The target is sirohydrochlorin cobaltochelatase from Clostridium.

Target sequence: MRSNRAVLLCAFGSSDIKGIEESIGILKKDIEVHFNFRIKVEIAFTSKIIVSKLHKKGYAIRDLEGSLQHLHENGFEEVIIQPIYMMDGCENLKLREIVSLYESYFSKLIIKRNLFGEEKDFNKKAINETAHIIKKYSEKYSNILIAGHGSKVNDSSIYNEIKKKTERMSKVKIYMATLEGKNSLEKAIEKIKKNKVKNILIIPIFLMKGRHIIMDISEGENSWKSILESEGLRVECLMNSLLQYNEIRKLYIEMLDFSDNLQRG

Starting minibinder sequence: MSEFEREIRELARETIEEVEALGDDLNPASINRVLDRAVDRFDEIAARRLEENGEEPAEASEAEYEDIGQELADLAWSEARELLRRR

Computed backbone of the complex, before any changes:
Amino acid sequence: MRSNRAVLLCAFGSSDIKGIEESIGILKKDIEVHFNFRIKVEIAFTSKIIVSKLHKKGYAIRDLEGSLQHLHENGFEEVIIQPIYMMDGCENLKLREIVSLYESYFSKLIIKRNLFGEEKDFNKKAINETAHIIKKYSEKYSNILIAGHGSKVNDSSIYNEIKKKTERMSKVKIYMATLEGKNSLEKAIEKIKKNKVKNILIIPIFLMKGRHIIMDISEGENSWKSILESEGLRVECLMNSLLQYNEIRKLYIEMLDFSDNLQRG
Amino acid sequence: MSEFEREIRELARETIEEVEALGDDLNPASINRVLDRAVDRFDEIAARRLEENGEEPAEASEAEYEDIGQELADLAWSEARELLRRR
Repeated sequence: MRSNRAVLLCAFGSSDIKGIEESIGILKKDIEVHFNFRIKVEIAFTSKIIVSKLHKKGYAIRDLEGSLQHLHENGFEEVIIQPIYMMDGCENLKLREIVSLYESYFSKLIIKRNLFGEEKDFNKKAINETAHIIKKYSEKYSNILIAGHGSKVNDSSIYNEIKKKTERMSKVKIYMATLEGKNSLEKAIEKIKKNKVKNILIIPIFLMKGRHIIMDISEGENSWKSILESEGLRVECLMNSLLQYNEIRKLYIEMLDFSDNLQRG
Repeated sequence: MSEFEREIRELARETIEEVEALGDDLNPASINRVLDRAVDRFDEIAARRLEENGEEPAEASEAEYEDIGQELADLAWSEARELLRRR
């Protein structure tokens, strides 16, 4: 029998159904299993455009507003919202604005922290786990480009922290670039060429597997992989999002309050 | 700049006006219904522009249209939510 409690996994969104199932979908299942299916777990996307595209494909993920309305109408009284964002940024601001409209719908409505925390209070455990994941590739690759989304608001310092931690653990050279912000691919290419790199592995540092990994980083006509190949490099690109690693999903489970206080019986 | 961007900007403006016209019916559910209709209209505009010959390059990627639409839709959504917050 399910309680009146729910976890809402909230992300910007992805229209890649297989990518959803292989990333945030696995996290949903892991949380459900962890709580012995006693807590409702739903996925919600903040992008109405993406949700519309999914609905046209017959995939029934709700947007955030629709999920909150649905939970309320079905008698849920306590909702934990777990953002599926790297760090605090403009997507978190939008999330908070939407959620504030629903505070009266629930007796408890809580927004949890992002996986990597915030600029002045990083989640060091998440940094360490991510660095360990990347380190596994250092036996085969001497040069790795970590690829992230970044933000125009933040300096993308979390990627520098991951780079530093990984380089302390291994002899690998980590290059870093983000789709937005100061750390452009162009700047990374300048460093890669200065060091006369011939072979490089791209590791995407994105929570979900979706358009950015597939189109912008790996397979699209103007993908980062294609751009680096045009500069004369041999390039391989991982297709794994962070949520495809068990180590990362375990961190999310550890962050949820329900298990510590409500499962002692 | 493009005809598509101009149409989407006009859609965003019309969406904000529809939210403003809600008056006493302004609440999260009614706003969401207006926004859902705006998404339907965006999809219609995008489909029509993709089908028209000679008006837009065939190489204009569907992803670029989606990015433009999402950016302008996000602006309209933000304005609509701001109006509700003031209540």

All structures and effects on binding described here come from computation, not from experiment.

## Mutant 1: W77E

The starting design serves as the template, and its Trp77, on helix 3, has no lasting contact with the target. The predicted effect of W77E on binding is unfavorable. The mutant cannot be placed reliably on the target, and no lost contact explains why. The template stays.

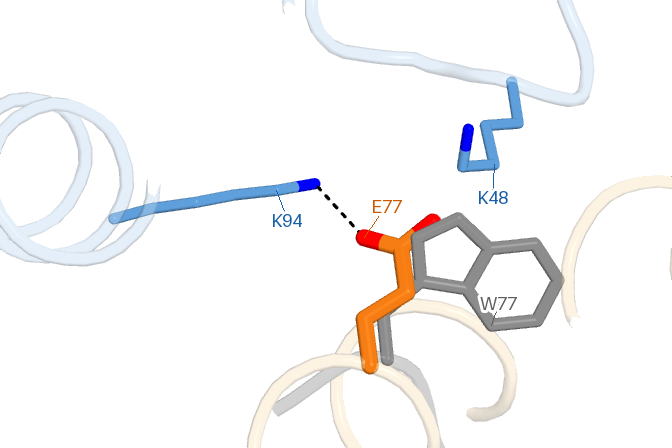
W77E, with the old side chain in gray, the new one in orange, and target Lys48 and Lys94 in blue. These views use one predicted model apiece and draw its polar contacts as dashes; the text counts only contacts that most of the models share.

## Mutant 2: P28Q+D43N+E66I

On binder helix 2, Pro28 rests against target Leu101 and Tyr102, while Asp43 hydrogen-bonds to target Ser52 and forms a salt bridge with target Lys56. Glu66, on helix 3, pairs with target Lys53.

In the P28Q+D43N+E66I variant, the modelled interaction is weakened, and the swaps are dropped. No dependable binding mode emerges. Removing two acids that face lysines may contribute, but their effect cannot be separated from losing the proline.

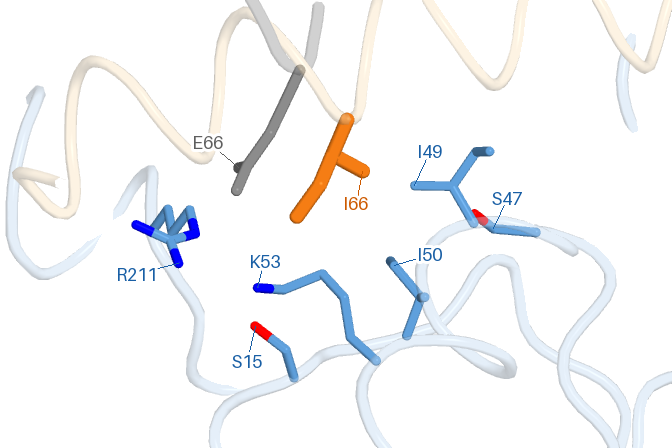
E66I, with target Ser47, Ile49, Ile50, Lys53 and Arg211.

## Mutant 3: V39Y

Val39, on binder helix 2, lies against target Lys48 and Ile49. Incorporating V39Y is expected to reduce affinity, so valine stays. The mutant's position on the target is uncertain. A plausible reading is that a phenol ring is too bulky for the space that a compact valine fills.

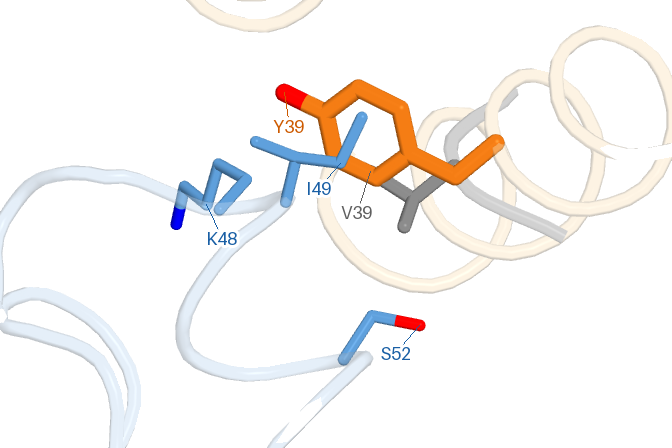
V39Y, with target Lys48, Ile49 and Ser52.

## Mutant 4: L35V+D43E+W77F

In the template, Leu35 on helix 2 touches target Lys48, Asp43 engages target Ser52 and Lys56, and Trp77 has no regular partner. Model output for L35V+D43E+W77F: essentially unaltered binding. The template is unchanged.

Val35 still meets target Lys48, and Glu43 keeps both the hydrogen bond and the salt bridge. Phe77 settles against target Glu65, Ile98 and Leu101. These conservative swaps seem tolerated as a set, with the new aromatic contact either adding little or being offset by the other changes.

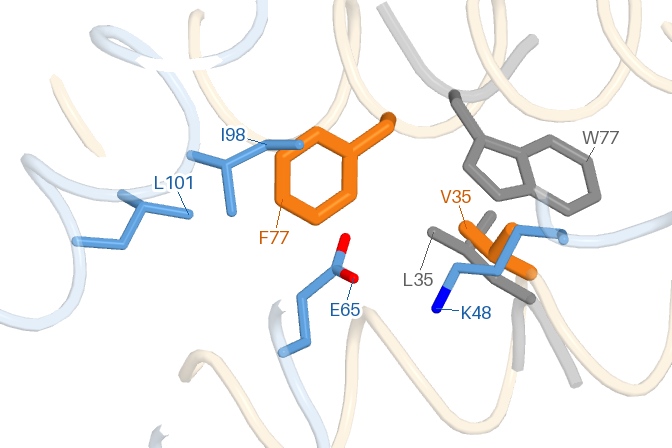
W77F and L35V, with target Lys48, Glu65, Ile98 and Leu101.

## Mutant 5: P28E+E66Y+R81E

Binder Pro28 sits on target Leu101 and Tyr102, and binder Glu66 bridges to target Lys53. Arg81, on helix 3, lies across target Ile98 and Leu101.

P28E+E66Y+R81E registers as unfavorable for predicted binding and is set aside. The complex is too uncertain to assign contacts. Placing two carboxylates by a hydrophobic patch could be costly, as could losing the salt bridge, but no single swap can be blamed.

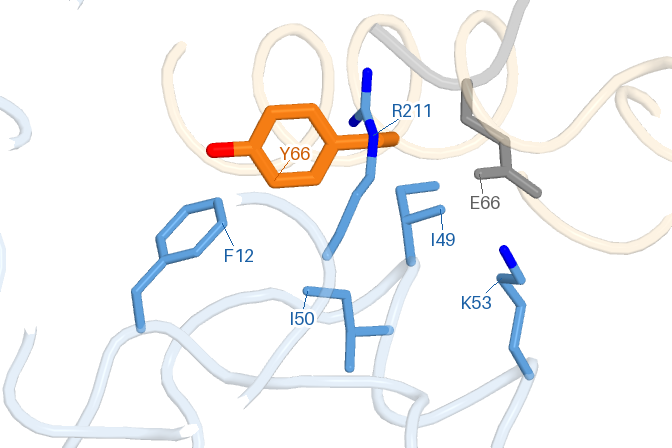
E66Y, overlaid on the template's pose, with target Phe12, Ile49, Ile50, Lys53 and Arg211.

## Mutant 6: F42H+R81L+L84M

Phe42, on binder helix 2, contacts target Ile49. Toward the end of helix 3, Arg81 touches target Ile98 and Leu101, and Leu84 shares that leucine. In the F42H+R81L+L84M variant, the computed interaction is preserved at about the same level, and the template stands.

His42 still meets target Ile49, Leu81 lies against target Glu97 and Leu101, and Met84 stays on target Leu101. Each replacement offers a ring or a nonpolar chain, which may be enough to cover a similar surface.

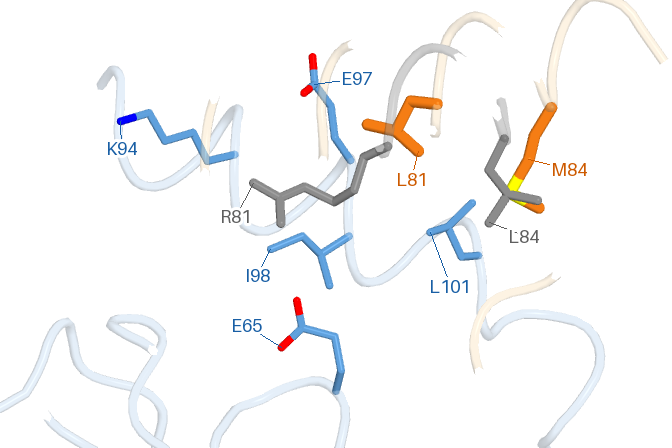
R81L and L84M, with target Glu97, Ile98 and Leu101.

## Mutant 7: V39Q+D43Q+A73W

Binder Val39 leans on target Lys48 and Ile49, and binder Asp43 holds target Ser52 and Lys56. Ala73, on helix 3, makes no consistent target contact.

Incorporating V39Q+D43Q+A73W is predicted to lower affinity, and none of the swaps is kept. No clear arrangement of the two chains results. Added polarity at position 39, lost charge at 43 and added bulk at 73 are all possible causes.

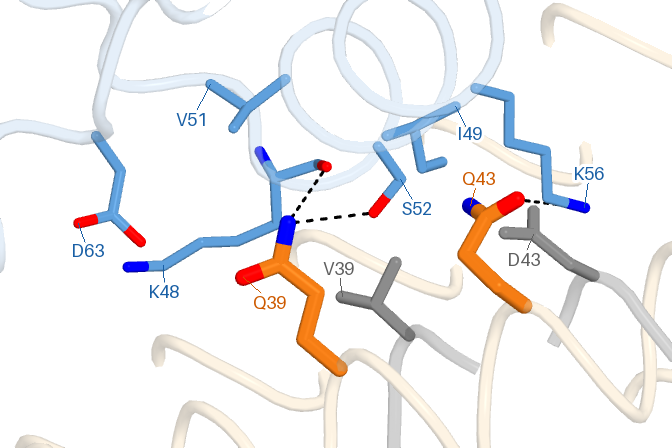
D43Q and V39Q, with target Lys48, Ile49, Ser52 and Lys56.

## Mutant 8: P28W

Binder Pro28, which nestles against target Leu101 and Tyr102, is now swapped alone. The model's output for P28W is impaired binding, so proline remains. The new contacts cannot be read with confidence. Since tryptophan is also hydrophobic, the site probably depends on proline's small size or on the way it constrains the backbone at the start of helix 2.

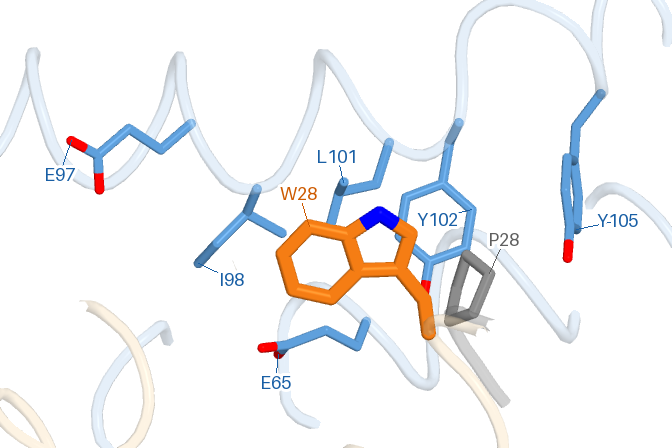
P28W, overlaid on the template's pose, with target Ile98, Leu101, Tyr102 and Tyr105.

## Mutant 9: F42D

The ring of binder Phe42 covers target Ile49. The computed effect of F42D on binding is unfavorable, and the swap is discarded. The mutant finds no well-defined seat on the target. Histidine is tolerated here within mutant 6, which suggests that a ring can serve against the isoleucine where a short, charged side chain that prefers water cannot.

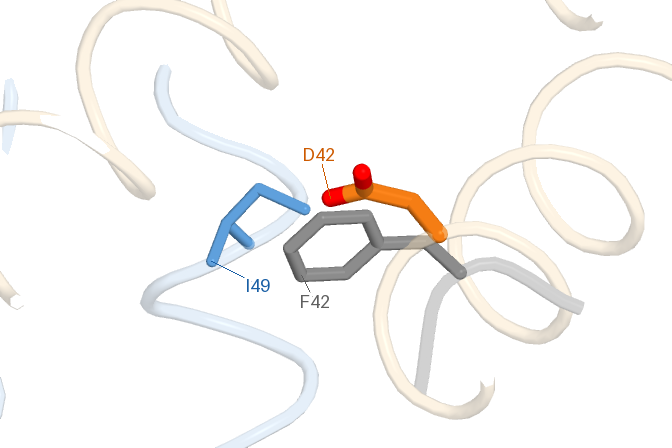
F42D, with target Ile49.

## Mutant 10: I16V+L35V+W77F

Neither Ile16, on binder helix 1, nor Trp77 holds a stable contact with the target, while Leu35 touches target Lys48. In the I16V+L35V+W77F variant, the predicted interaction is weakened, leaving the template as it is.

There is no trustworthy complex to inspect. L35V and W77F also appear in the neutral mutant 4, so I16V may be loosening the binder's own core. However, that mutant also carries D43E, so the comparison does not isolate I16V.

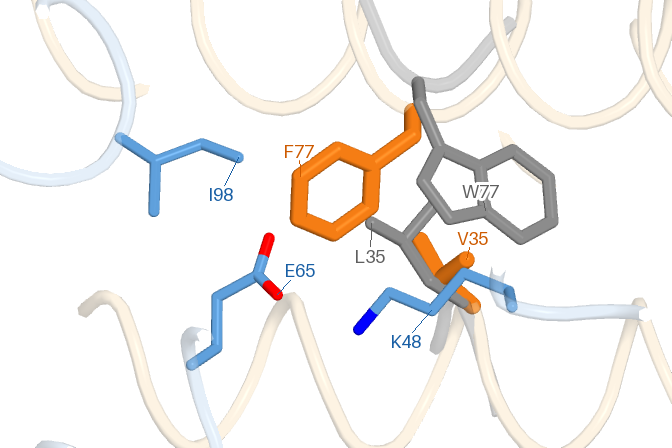
W77F and L35V, with target Lys48, Glu65 and Ile98.

## Mutant 11: D43E+A63L+A73G

Binder Asp43 interacts with target Ser52 and Lys56. On helix 3, Ala63 touches target Arg211, and Ala73 has no persistent partner. Incorporating D43E+A63L+A73G is expected to boost affinity, and this mutant becomes the template.

Glu43 retains the hydrogen bond and salt bridge, and Gly73 gains no steady contact. Leu63 reaches target His212 as well as Arg211. The leucine's larger nonpolar surface is a plausible source of the gain, though the three swaps can only be credited together.

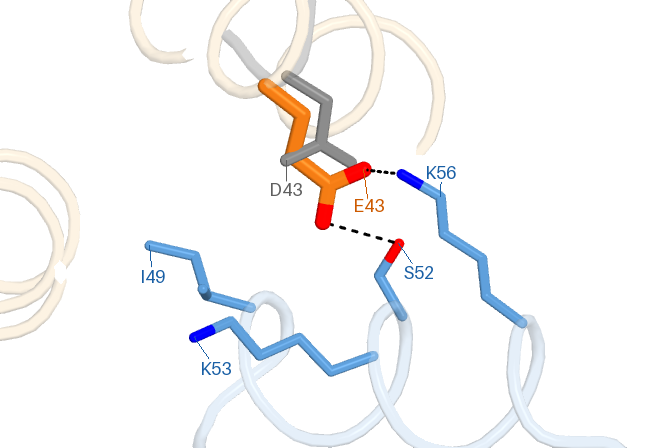
D43E, with target Ile49, Ser52, Lys53 and Lys56.

## Mutant 12: P28F+N32H+E43T

All three sites lie on binder helix 2. Pro28 meets target Leu101 and Tyr102, Asn32 hydrogen-bonds to target Lys48 and touches target Glu65, and Glu43 engages target Ser52 and Lys56.

Model output for P28F+N32H+E43T: severely impaired binding. Mutant 11 remains the template. The binder's placement is unresolved. An aromatic at position 28 echoes P28W, and disturbed polar contacts at 32 and 43 may compound the loss, but their shares are unknown.

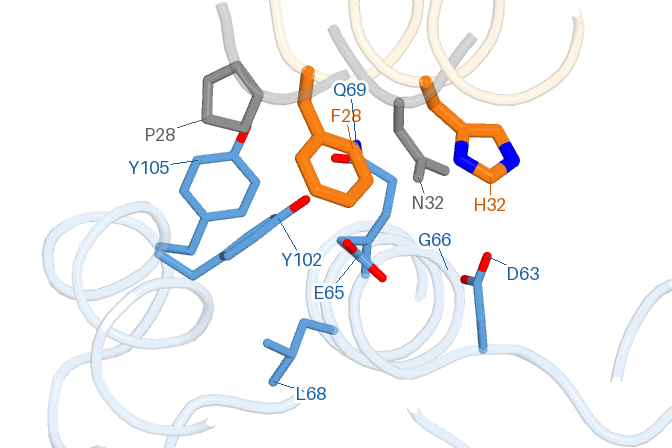
N32H and P28F, overlaid on the template's pose, with target Asp63, Glu65, Gln69, Tyr102 and Tyr105.

## Mutant 13: W77G

In the current template, unlike the starting design, Trp77 rests against target Glu65, Ile98 and Leu101. In the W77G variant, the modelled interaction is greatly strengthened, and the swap joins the template.

Gly77 has no stable target contact of its own, but its neighbors gain some. Binder Ser78 hydrogen-bonds to target Glu97, and binder Arg81 forms a salt bridge with target Glu65 and lies against target Ile98. Elsewhere, binder Glu59 loses its salt bridge to target Arg211.

Removing the indole probably lets this stretch of helix 3 fit more closely. Glutamate also removes the ring yet fares worse in mutant 1, perhaps because it brings negative charge near target Glu65, although the templates differ too.

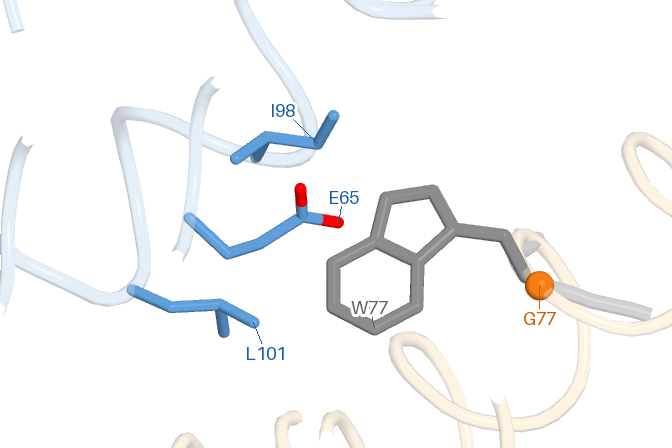
W77G, with target Glu65, Ile98 and Leu101.

## Mutant 14: E43F

Binder Glu43 makes a hydrogen bond to target Ser52 and a salt bridge to target Lys56. Incorporating E43F is predicted to raise affinity, and the swap is carried into the template.

Phe43 gives up both polar links and lies against target Ile49, Ser52 and Lys53. Binder Glu59 regains its bridge to target Arg211, while binder Leu63 and Glu66 pick up contact with target His212 and Ile49, respectively. Covering the isoleucine and the lysine's hydrocarbon stem is probably worth more than polar bonds that compete with water. The losses with Asn, Gln and Thr here, each accompanied by other swaps, therefore do not show that an acid is required.

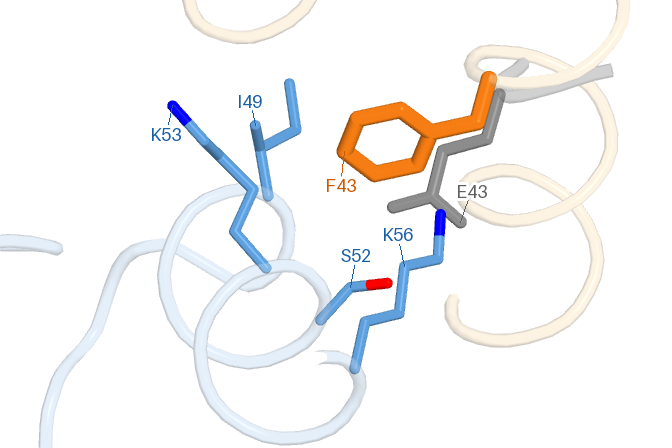
E43F, with target Ile49, Ser52, Lys53 and Lys56.

## Mutant 15: A29R

Ala29, early in binder helix 2, only grazes target Gln69. Model output for A29R: about the same binding, so the swap is not adopted.

Arg29 lies along target Gln69 and forms a salt bridge with target Glu73, but binder Pro28 loses touch with target Leu101. The gain and loss may cancel, or an exposed ion pair at the rim may simply be worth little.

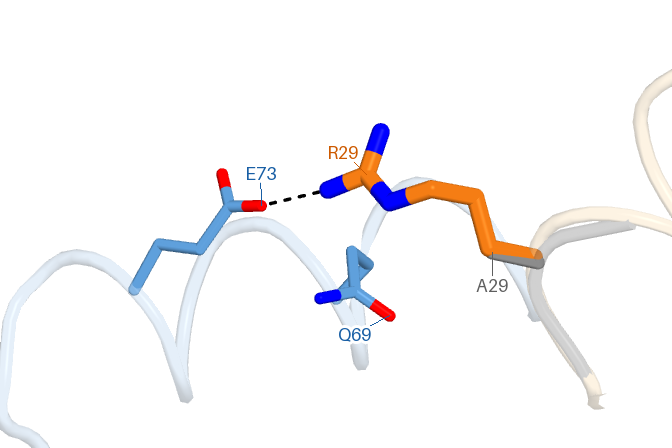
A29R, with target Gln69 and Glu73.

## The resulting design

The best design is mutant 14, which carries D43F+A63L+A73G+W77G relative to the start. It is predicted to bind far better than the starting design, and its interface is modelled with confidence.

Final sequence: MSEFEREIRELARETIEEVEALGDDLNPASINRVLDRAVDRFFEIAARRLEENGEEPAEASELEYEDIGQELGDLAGSEARELLRRR

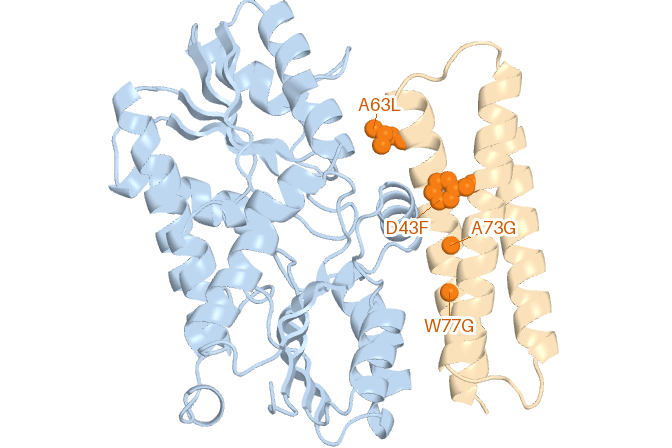
The final complex, with the target in pale blue, the binder in pale orange, and the changes D43F+A63L+A73G+W77G as orange spheres.

## What this target wants

The predictions favor nonpolar cover for the target helix bearing Lys48, Ile49, Ser52 and Lys53. Binder helix 2 supplies it with an aliphatic residue at 35, a compact valine at 39, and rings at 42 and 43. Binder Asn32 and Asp36 add polar partners for target Lys48, and Pro28 suits target Leu101 and Tyr102.

Along helix 3, the favored design matches acids to basic target residues: Glu59 to Arg211, Glu66 to Lys53, and Asp74 to Lys94. Binder Leu63 covers target Arg211 and His212, while binder Asp67 and Gln70 hydrogen-bond to target His212 and Ser47, respectively. None of these positions is tested alone.

The largest predicted gain comes from glycine at binder position 77, which appears to make room for its neighbors. In the final model, binder Ser78 and Arg81 both engage target Glu97, Arg81 spans target Ile98 and Leu101, and binder Leu84 also meets that leucine.

The predictions argue against a large aromatic at binder position 28 or 39, and against an acid at 42 or 77. They also give no automatic reward for salt bridges: a new one from position 29 brings no clear benefit, and at 43 a well-seated phenylalanine is favored over a paired glutamate.